Our target is the heterocyst frequency control protein PatD, from Cyanobacteriota.

Target sequence: MLPLSYRERYQVFLETLKQLQEHLHTDFNPKQLKAIFSQLQAQFQEEIMSLTGEELTGETRSRWQSSQTEVHRMMRLLQNDMMFLQTSRSSQTSQQRLTTVRDRVGKLIDFADAFTKE

Starting minibinder: GLPEFAKILMEAGSTLTPKDFDKAFDAFIKAELEEEEEEEDEEDEDEIAARIDKVIDRAFDIWYRVFFNQ

Modelled complex:
């Protein structure tokens, strides 16, 4: 089980991820998506990336480190997605990127949700 | 380039913090994209986005090797 402080930080991160997911499915509003994603990036950098895992031991530490590295990778990919989503002028290209973004946000939600419940 | 990035990660070893990784990673991404500047004139946005995705994945493949075993 992760420490309470870890689970609390992932809970906040999860809530912002769910807000982003909602806006990706209900309405493609670039201004609002940009604002939510900026909030998510700040939470990731300030609250999630500051977690060191020093309190964790054994398999818990290994599983957390592996999953956290994957979360980090997905956040970088998502940052790239959001940049090109905002500048794309092709409706076909925008739909493909949106599908990719939705998938990555969903995976991030799965990771964060698991960490809040462990 | 990739050899320099891998060397930085290997030298830091298990003491590398996520912030140290981000700093090295940002430098690596910047260097990789600058090497591809000539191709920028010939690429559309989809090609640029795919290339950046590949560079991100390569960086994390190196990170996995350094921290989770080669």
């Amino acid at each position: 089980m992760l420490p309470l402080s870890y689970r609390e930080r992932y809970q906040v991160f999860l809530e912002t991820l769910k807000q982003l997911q909602e806006h990706l499915h209900t309405d493609f509003n670039p201004k609002q998506l940009k604002a939510i994603f900026s909030q998510l990036q700040a939470q990731f950098q300030e609250e999630i990336m500051s977690l060191t895992g020093e309190e964790l031991t054994g398999e818990t530490r290994s599983r957390w480190q592996s999953s956290q590295t994957e979360v980090h990778r997905m956040m970088r990919l998502l940052q790239n997605d959001m940049m090109f989503l905002q500048t794309s002028r092709s409706s076909q290209t925008s739909q493909q990127r949106l599908t990719t973004v939705r998938d990555r946000v969903g995976k991030l939600i799965d990771f964060a949700d698991a960490f809040t419940k462990e | 380039g990739l050899p320099e990035f891998a060397k930085i990660l290997m030298e830091a070893g298990s003491t590398l913090t996520p912030k140290d990784f981000d700093k090295a990673f940002d430098a690596f991404i910047k260097a990789e994209l600058e090497e591809e500047e000539e191709e920028e004139d010939e690429e559309d946005e989809d090609e640029i986005a795919a290339r950046i995705d590949k560079v991100i994945d390569r960086a994390f493949d190196i990170w996995y090797r350094v921290f989770f075993n080669q």

Every structure and binding outcome that follows comes from computation, and none has been measured.

The first candidate carries two mutations in the binder's third helix, E45A and W63Y. Basically, they push predicted binding nowhere. Alanine at 45 still rests against the target's F84, as the glutamate does, and tyrosine at 63 takes over the tryptophan's contact with the target's T69. Elsewhere, the binder's D22 picks up contacts, while its D53 loses a salt bridge to the target's R104 and its F60 slips off the target's R76. Those shifts may roughly cancel. The starting design remains our incumbent, the design each candidate is built on and compared with.

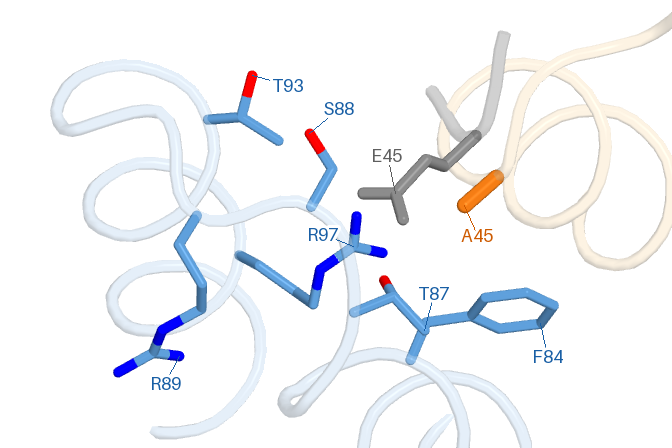
E45A near the target's F84 and R97, with the old side chain in gray, the new one in orange and target residues in blue. Dashes in these pictures mark polar contacts in a single prediction; a bond that most other predictions lack is treated as absent in the text.

With I52M and F60H, the binder is expected to bind far less tightly. In the incumbent, I52 lies against the target's N80 and F84, and the ring of F60 sits among the target's T69, H72, R73 and R76. Methionine is more flexible than isoleucine, and histidine is smaller and more polar than phenylalanine, so either could loosen the fit. But this candidate has no reliably modelled complex, so we can't inspect its contacts or divide the blame. We keep the incumbent.

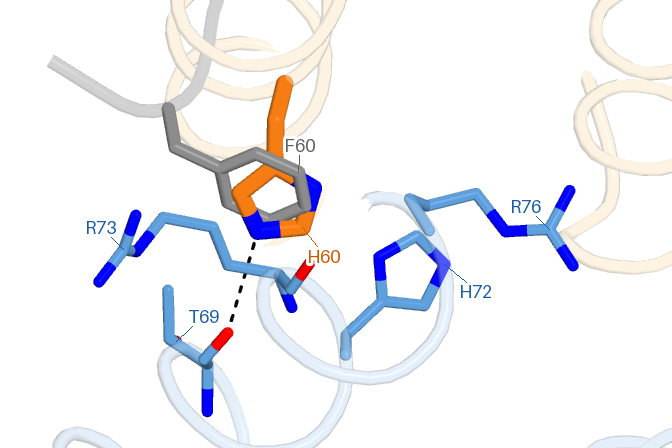
F60H with the target's T69, H72, R73 and R76.

Now take D26A with D53A: in predicted binding, this pair underperforms the incumbent. The binder's D26, in its second helix, forms a salt bridge with the target's R76. Its D53, in the third helix, touches the target's L77, hydrogen-bonds to N80 and pairs with R104. Alanine can supply neither the charge nor the hydrogen bond, which plausibly explains the loss, although the new binding arrangement is too uncertain to confirm it. Both aspartates stay.

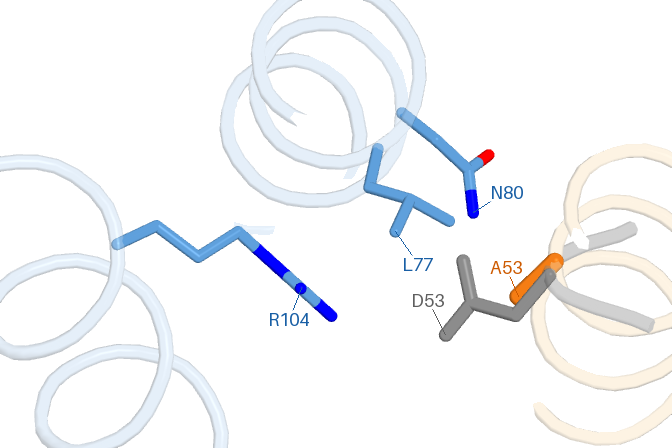
D53A with the target's L77, N80 and R104.

For the binder in complex with the target, F60G with F68L is predicted to be a strongly affinity-reducing change. Glycine removes the whole side chain at 60, and it tends to destabilize a helix too. Leucine at 68 replaces a ring that lies against the target's Q65 and S66, near the end of the binder's third helix. Again no trustworthy complex emerges, and either mutation could contribute. We take neither.

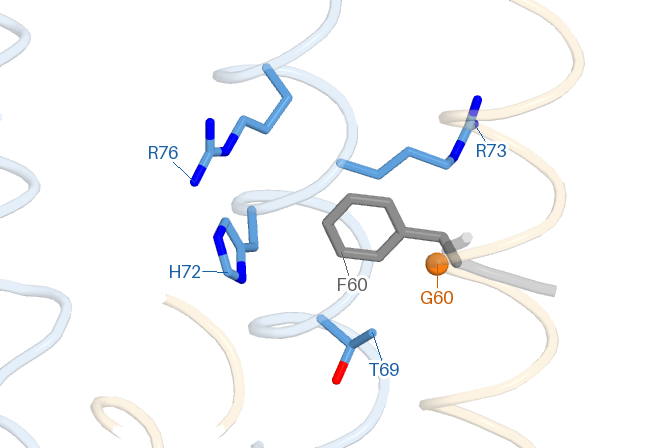
F60G, laid onto the incumbent's pose, with the target's T69, H72, R73 and R76.

Let's talk about F60L. It hurts predicted binding to the target, and this time the position is tested alone. Leucine is hydrophobic and comfortable in a helix, yet the model cannot place this binder with any assurance. I infer that hydrophobicity is not enough here. A broad, flat ring probably spans the target's T69, H72 and the stems of R73 and R76 in a way that a branched chain cannot. The histidine and glycine candidates are consistent with that reading, and F60 stays.

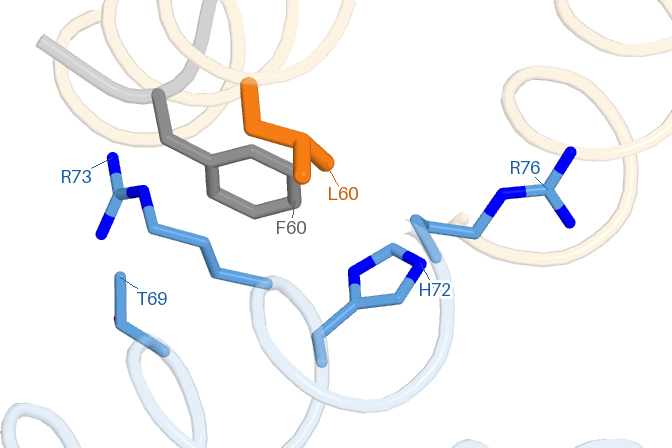
F60L with the target's T69, H72, R73 and R76.

Next comes D57N, one helical turn away. Basically, it leaves predicted binding where it is. The binder's aspartate makes a salt bridge with the target's R73, and the asparagine, similar in shape but neutral, makes a hydrogen bond to the same arginine. A polar partner seems to be sufficient here, even without the charge. With nothing gained, the incumbent stands.

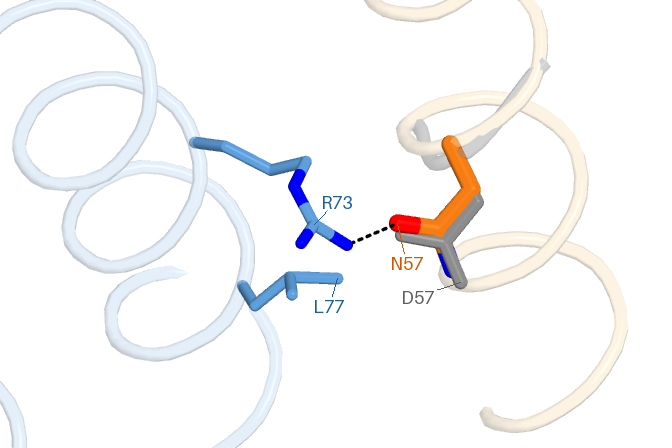
D57N with the target's R73 and L77.

With A24I and A49K, the binder is expected to bind more tightly. Position 24, in the binder's second helix, has no consistent contact with the target as either residue. At 49, in the third helix, lysine keeps the alanine's backbone hydrogen bond to the target's N80 and its contact with F84, then reaches further to lie against D81 and form a salt bridge with it.

There are apparent costs: the lysine comes near the target's positive R104, the binder's D53 loses its bridge to that arginine, and its D46 leaves the target's T93. Meanwhile, the binder's D22 gains a hydrogen bond to the target's Q45. The new charge pair is a tempting explanation, but I24 could also help from within the binder's fold. Both mutations go into the new incumbent.

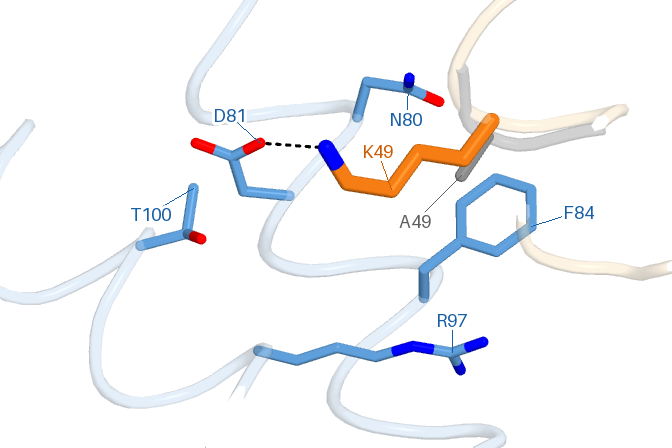
A49K with the target's N80, D81, F84, R97 and T100.

The next pair is W63Y and F67L, and in predicted binding it outperforms the incumbent by a wide margin. In that incumbent, the binder's W63 only grazes the target's T69, and its F67 only grazes Q65. After the change, both the tyrosine and the leucine settle against T69, although the binder's D22 gives up its hydrogen bond to the target's Q45. Somewhat smaller side chains may let this end of the helix fit more snugly around the threonine.

Remember that W63Y made no net difference alongside E45A. That hints at a role for the leucine, or for the combination, but the background has changed and F67L is not tested alone. We carry both forward.

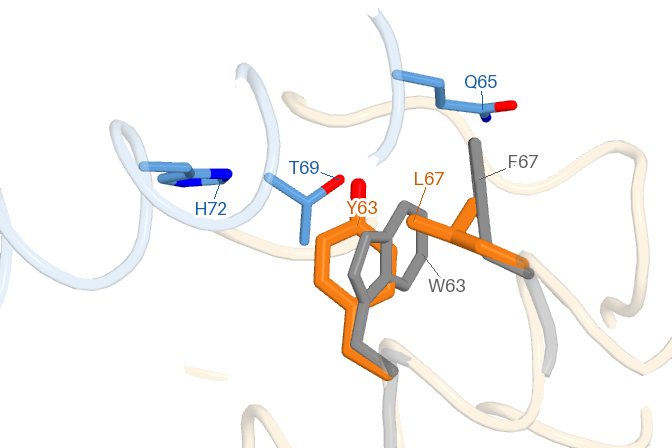
W63Y and F67L with the target's Q65, T69 and H72.

For the binder in complex with the target, D22E with E45K is an affinity-reducing change, according to the prediction. The longer glutamate at 22 keeps the hydrogen bond to the target's H72 and the salt bridge to R76, and adds contacts with the target's Q45 and M49. The binder's E45, by now, forms a salt bridge with the target's R97. Lysine still touches F84 but cannot make that bridge. The charge reversal looks suspicious, though extra contacts don't prove D22E harmless. Neither mutation is kept.

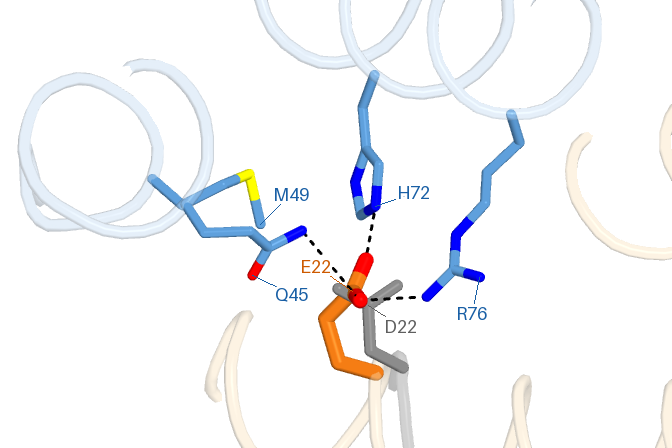
D22E with the target's Q45, M49, H72 and R76.

Let's talk about E45A, now on its own. It doesn't appreciably change predicted binding. Alanine keeps the contact with the target's F84 and drops the salt bridge to R97, so that bridge appears dispensable, perhaps because the binder's neighboring D46 also pairs with R97. This sharpens our reading of the previous candidate: losing the bridge is unlikely to be the whole story, which points to the added positive charge or to D22E. The incumbent retains E45.

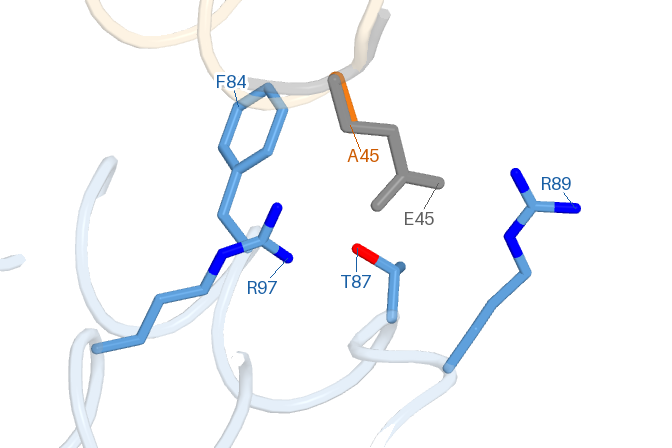
E45A with the target's F84, T87, R89 and R97.

Now consider Y64H. Basically, predicted binding goes neither up nor down. The binder's tyrosine leans on the target's T69, whereas histidine merely brushes S66. At the same time, the binder's D61 gains a salt bridge to the target's R73, and its D57 gains a backbone hydrogen bond with that residue. These may make up for the lost packing. We stay with tyrosine.

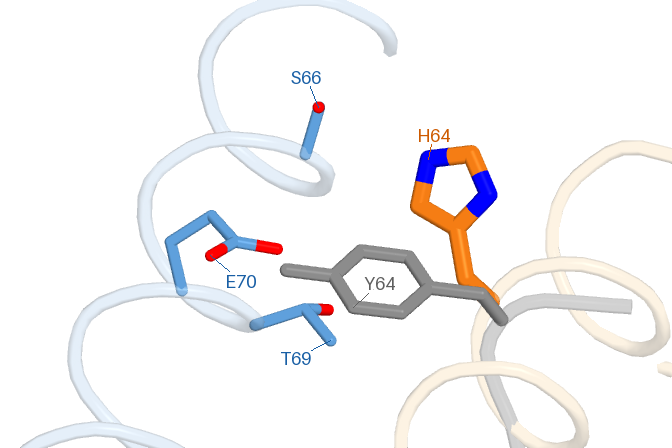
Y64H with the target's S66, T69 and E70.

With I52L, the binder is expected to bind about as tightly as before. Leucine covers the same target residues, N80 and F84, and the binder's nearby I56 now touches N80 as well. This spot seems to accept a hydrophobic side chain of this size however it is branched. The incumbent is unchanged.

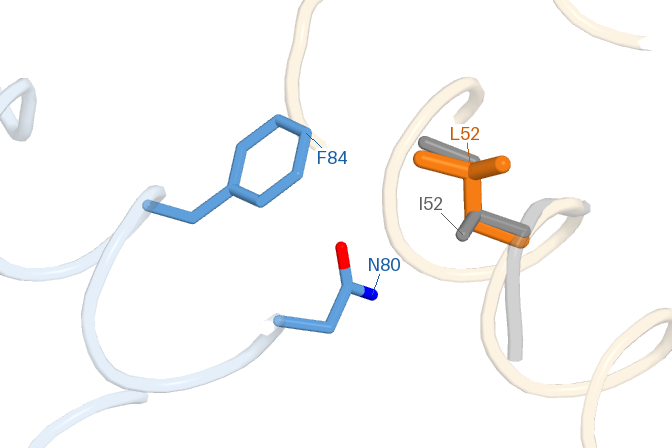
I52L with the target's N80 and F84.

Then we have D53F, which falls far behind the incumbent in predicted binding. The binder's aspartate sits close to the target's D81, so you might expect that removing its charge would help. But while phenylalanine keeps the contact with the target's L77, it loses the hydrogen bond to N80. The neighbors suffer too: the binder's K49 loses its packing and salt bridge with D81 and comes near the target's positive R97, and its I48 comes away from F84.

My inference is that this position needs a compact hydrogen-bonding group, and that a bulky ring also disturbs the surrounding fit. The earlier candidate with alanine here fits the first half of that idea. D53 stays.

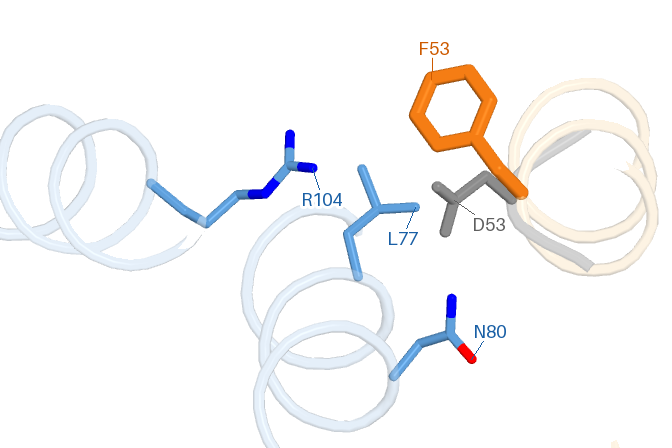
D53F with the target's L77, N80 and R104.

For the binder in complex with the target, Y63L with F68L is predicted to reduce affinity sharply. Leucine at 63 still touches the target's T69, but leucine at 68 no longer holds any contact, where phenylalanine lies against Q65 and S66. The visible loss is therefore at 68, and both candidates containing F68L have fared badly. Still, each carries a second mutation, and leucine at 63 may fit less well than tyrosine. We keep both rings.

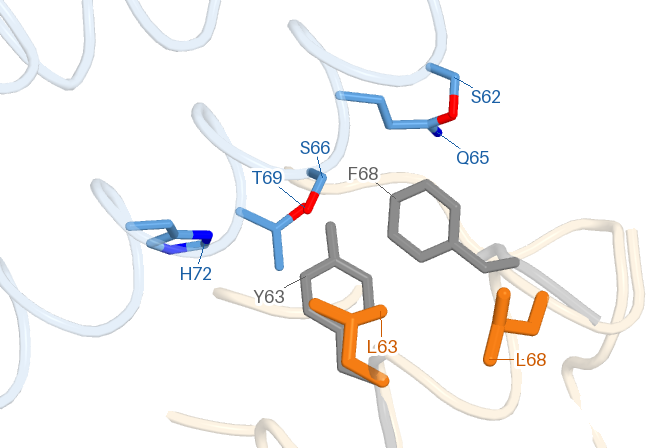
F68L and Y63L with the target's S62, Q65, S66, T69 and H72.

Let's talk about F25W and Y64D. Together they badly hurt predicted binding. Tryptophan at 25, in the binder's second helix, rests on the target's R76 as phenylalanine does. Aspartate at 64 gives up the packing on the target's T69 and forms a salt bridge with R73, but it also lands near the negative E70. The binder's D57 and D61 make the same gains with R73 that we saw with histidine, while its I48 loses the target's F84.

Since histidine at 64 is tolerated, lost packing on T69 seems an insufficient explanation. Repulsion from E70, the bulk of the tryptophan, or both may be responsible. The incumbent holds.

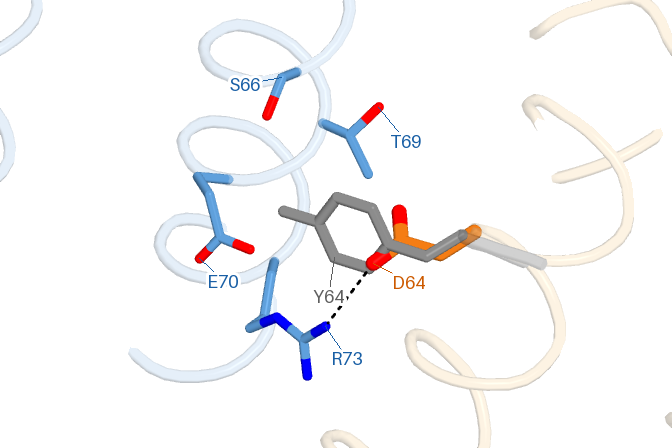
Y64D with the target's S66, T69, E70 and R73.

Now for K19Q, in the binder's second helix. Basically, it pushes predicted binding upward. The lysine has no lasting contact with the target, while glutamine hydrogen-bonds to the backbone of the target's M49, whose side of the interface already meets the binder's P18. The binder's F60 also regains contact with the target's T69. This is a single mutation, so it earns the credit, probably because a neutral amide secures an edge of the interface that the long, charged lysine leaves unused. This candidate becomes the incumbent.

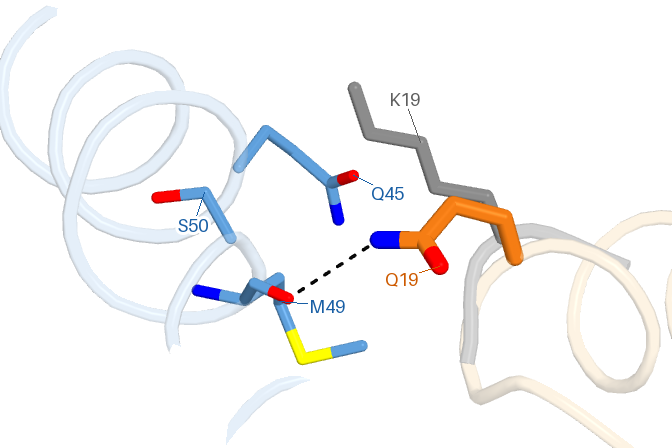
K19Q with the target's Q45, M49 and S50.

With D46E, the binder is expected to bind about as tightly. The binder's aspartate forms a salt bridge with the target's R97, and the longer glutamate makes only glancing contact. As with E45A, giving up a bridge to this arginine costs little, perhaps because the neighboring acid can cover for it. We keep D46.

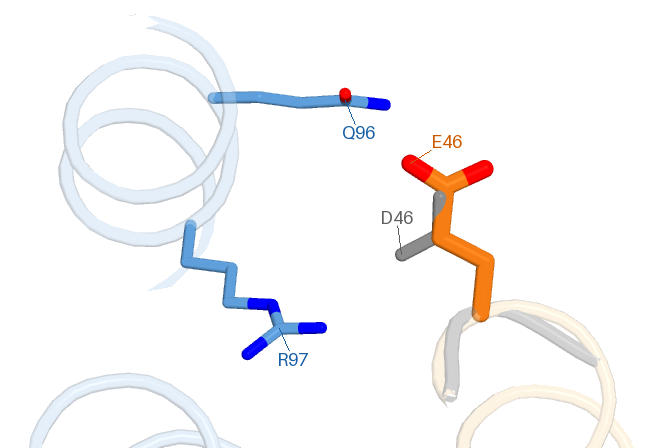
D46E with the target's Q96 and R97.

That leaves the K19Q candidate as the best design overall. It carries K19Q, A24I, A49K, W63Y and F67L, its interface is modelled with confidence, and it is predicted to bind far better than the starting design.

Final sequence: GLPEFAKILMEAGSTLTPQDFDKIFDAFIKAELEEEEEEEDEEDEDEIKARIDKVIDRAFDIYYRVLFNQ

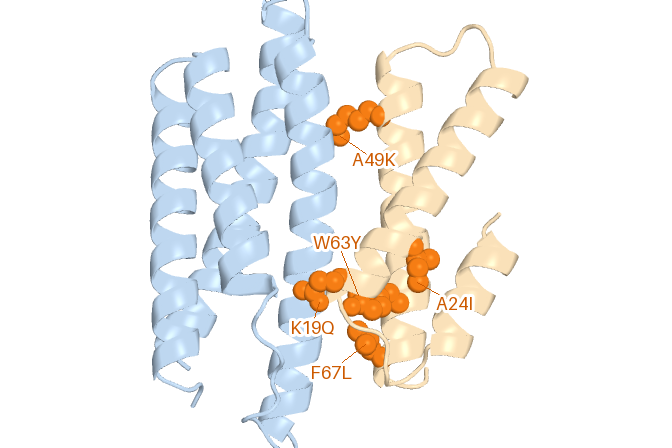
The whole final complex, with the target in pale blue, the binder in pale orange and side chains that differ from the start as orange spheres.

So what does PatD want from a binder? The predictions favor two helices lying along the target's helical face from Q65 to F84. At the center, they favor phenylalanine at binder position 60 and a small hydrogen-bonding residue, aspartate, at 53 facing the target's N80. Toward one end, they favor Y63 and L67 together around the target's T69, with F68 against Q65 and S66. Toward the other, they favor isoleucine or leucine at 52 against the target's F84, and lysine at 49 reaching D81, a gain seen together with I24. On the second helix, they favor glutamine at 19 for the target's M49 backbone, while the retained F21, D22, F25 and D26 meet the target's H72 and R76.

The predictions leave some freedom at binder positions 45, 46 and 57, where an individual salt bridge can go, and at 64, which accepts histidine. They argue most clearly against giving up the phenylalanine at 60 or putting a bulky ring at 53. More tentatively, since these mutations come only in pairs, they discourage leucine at 68, a positive charge at 45 near the target's R97, and a negative charge at 64 beside the target's E70.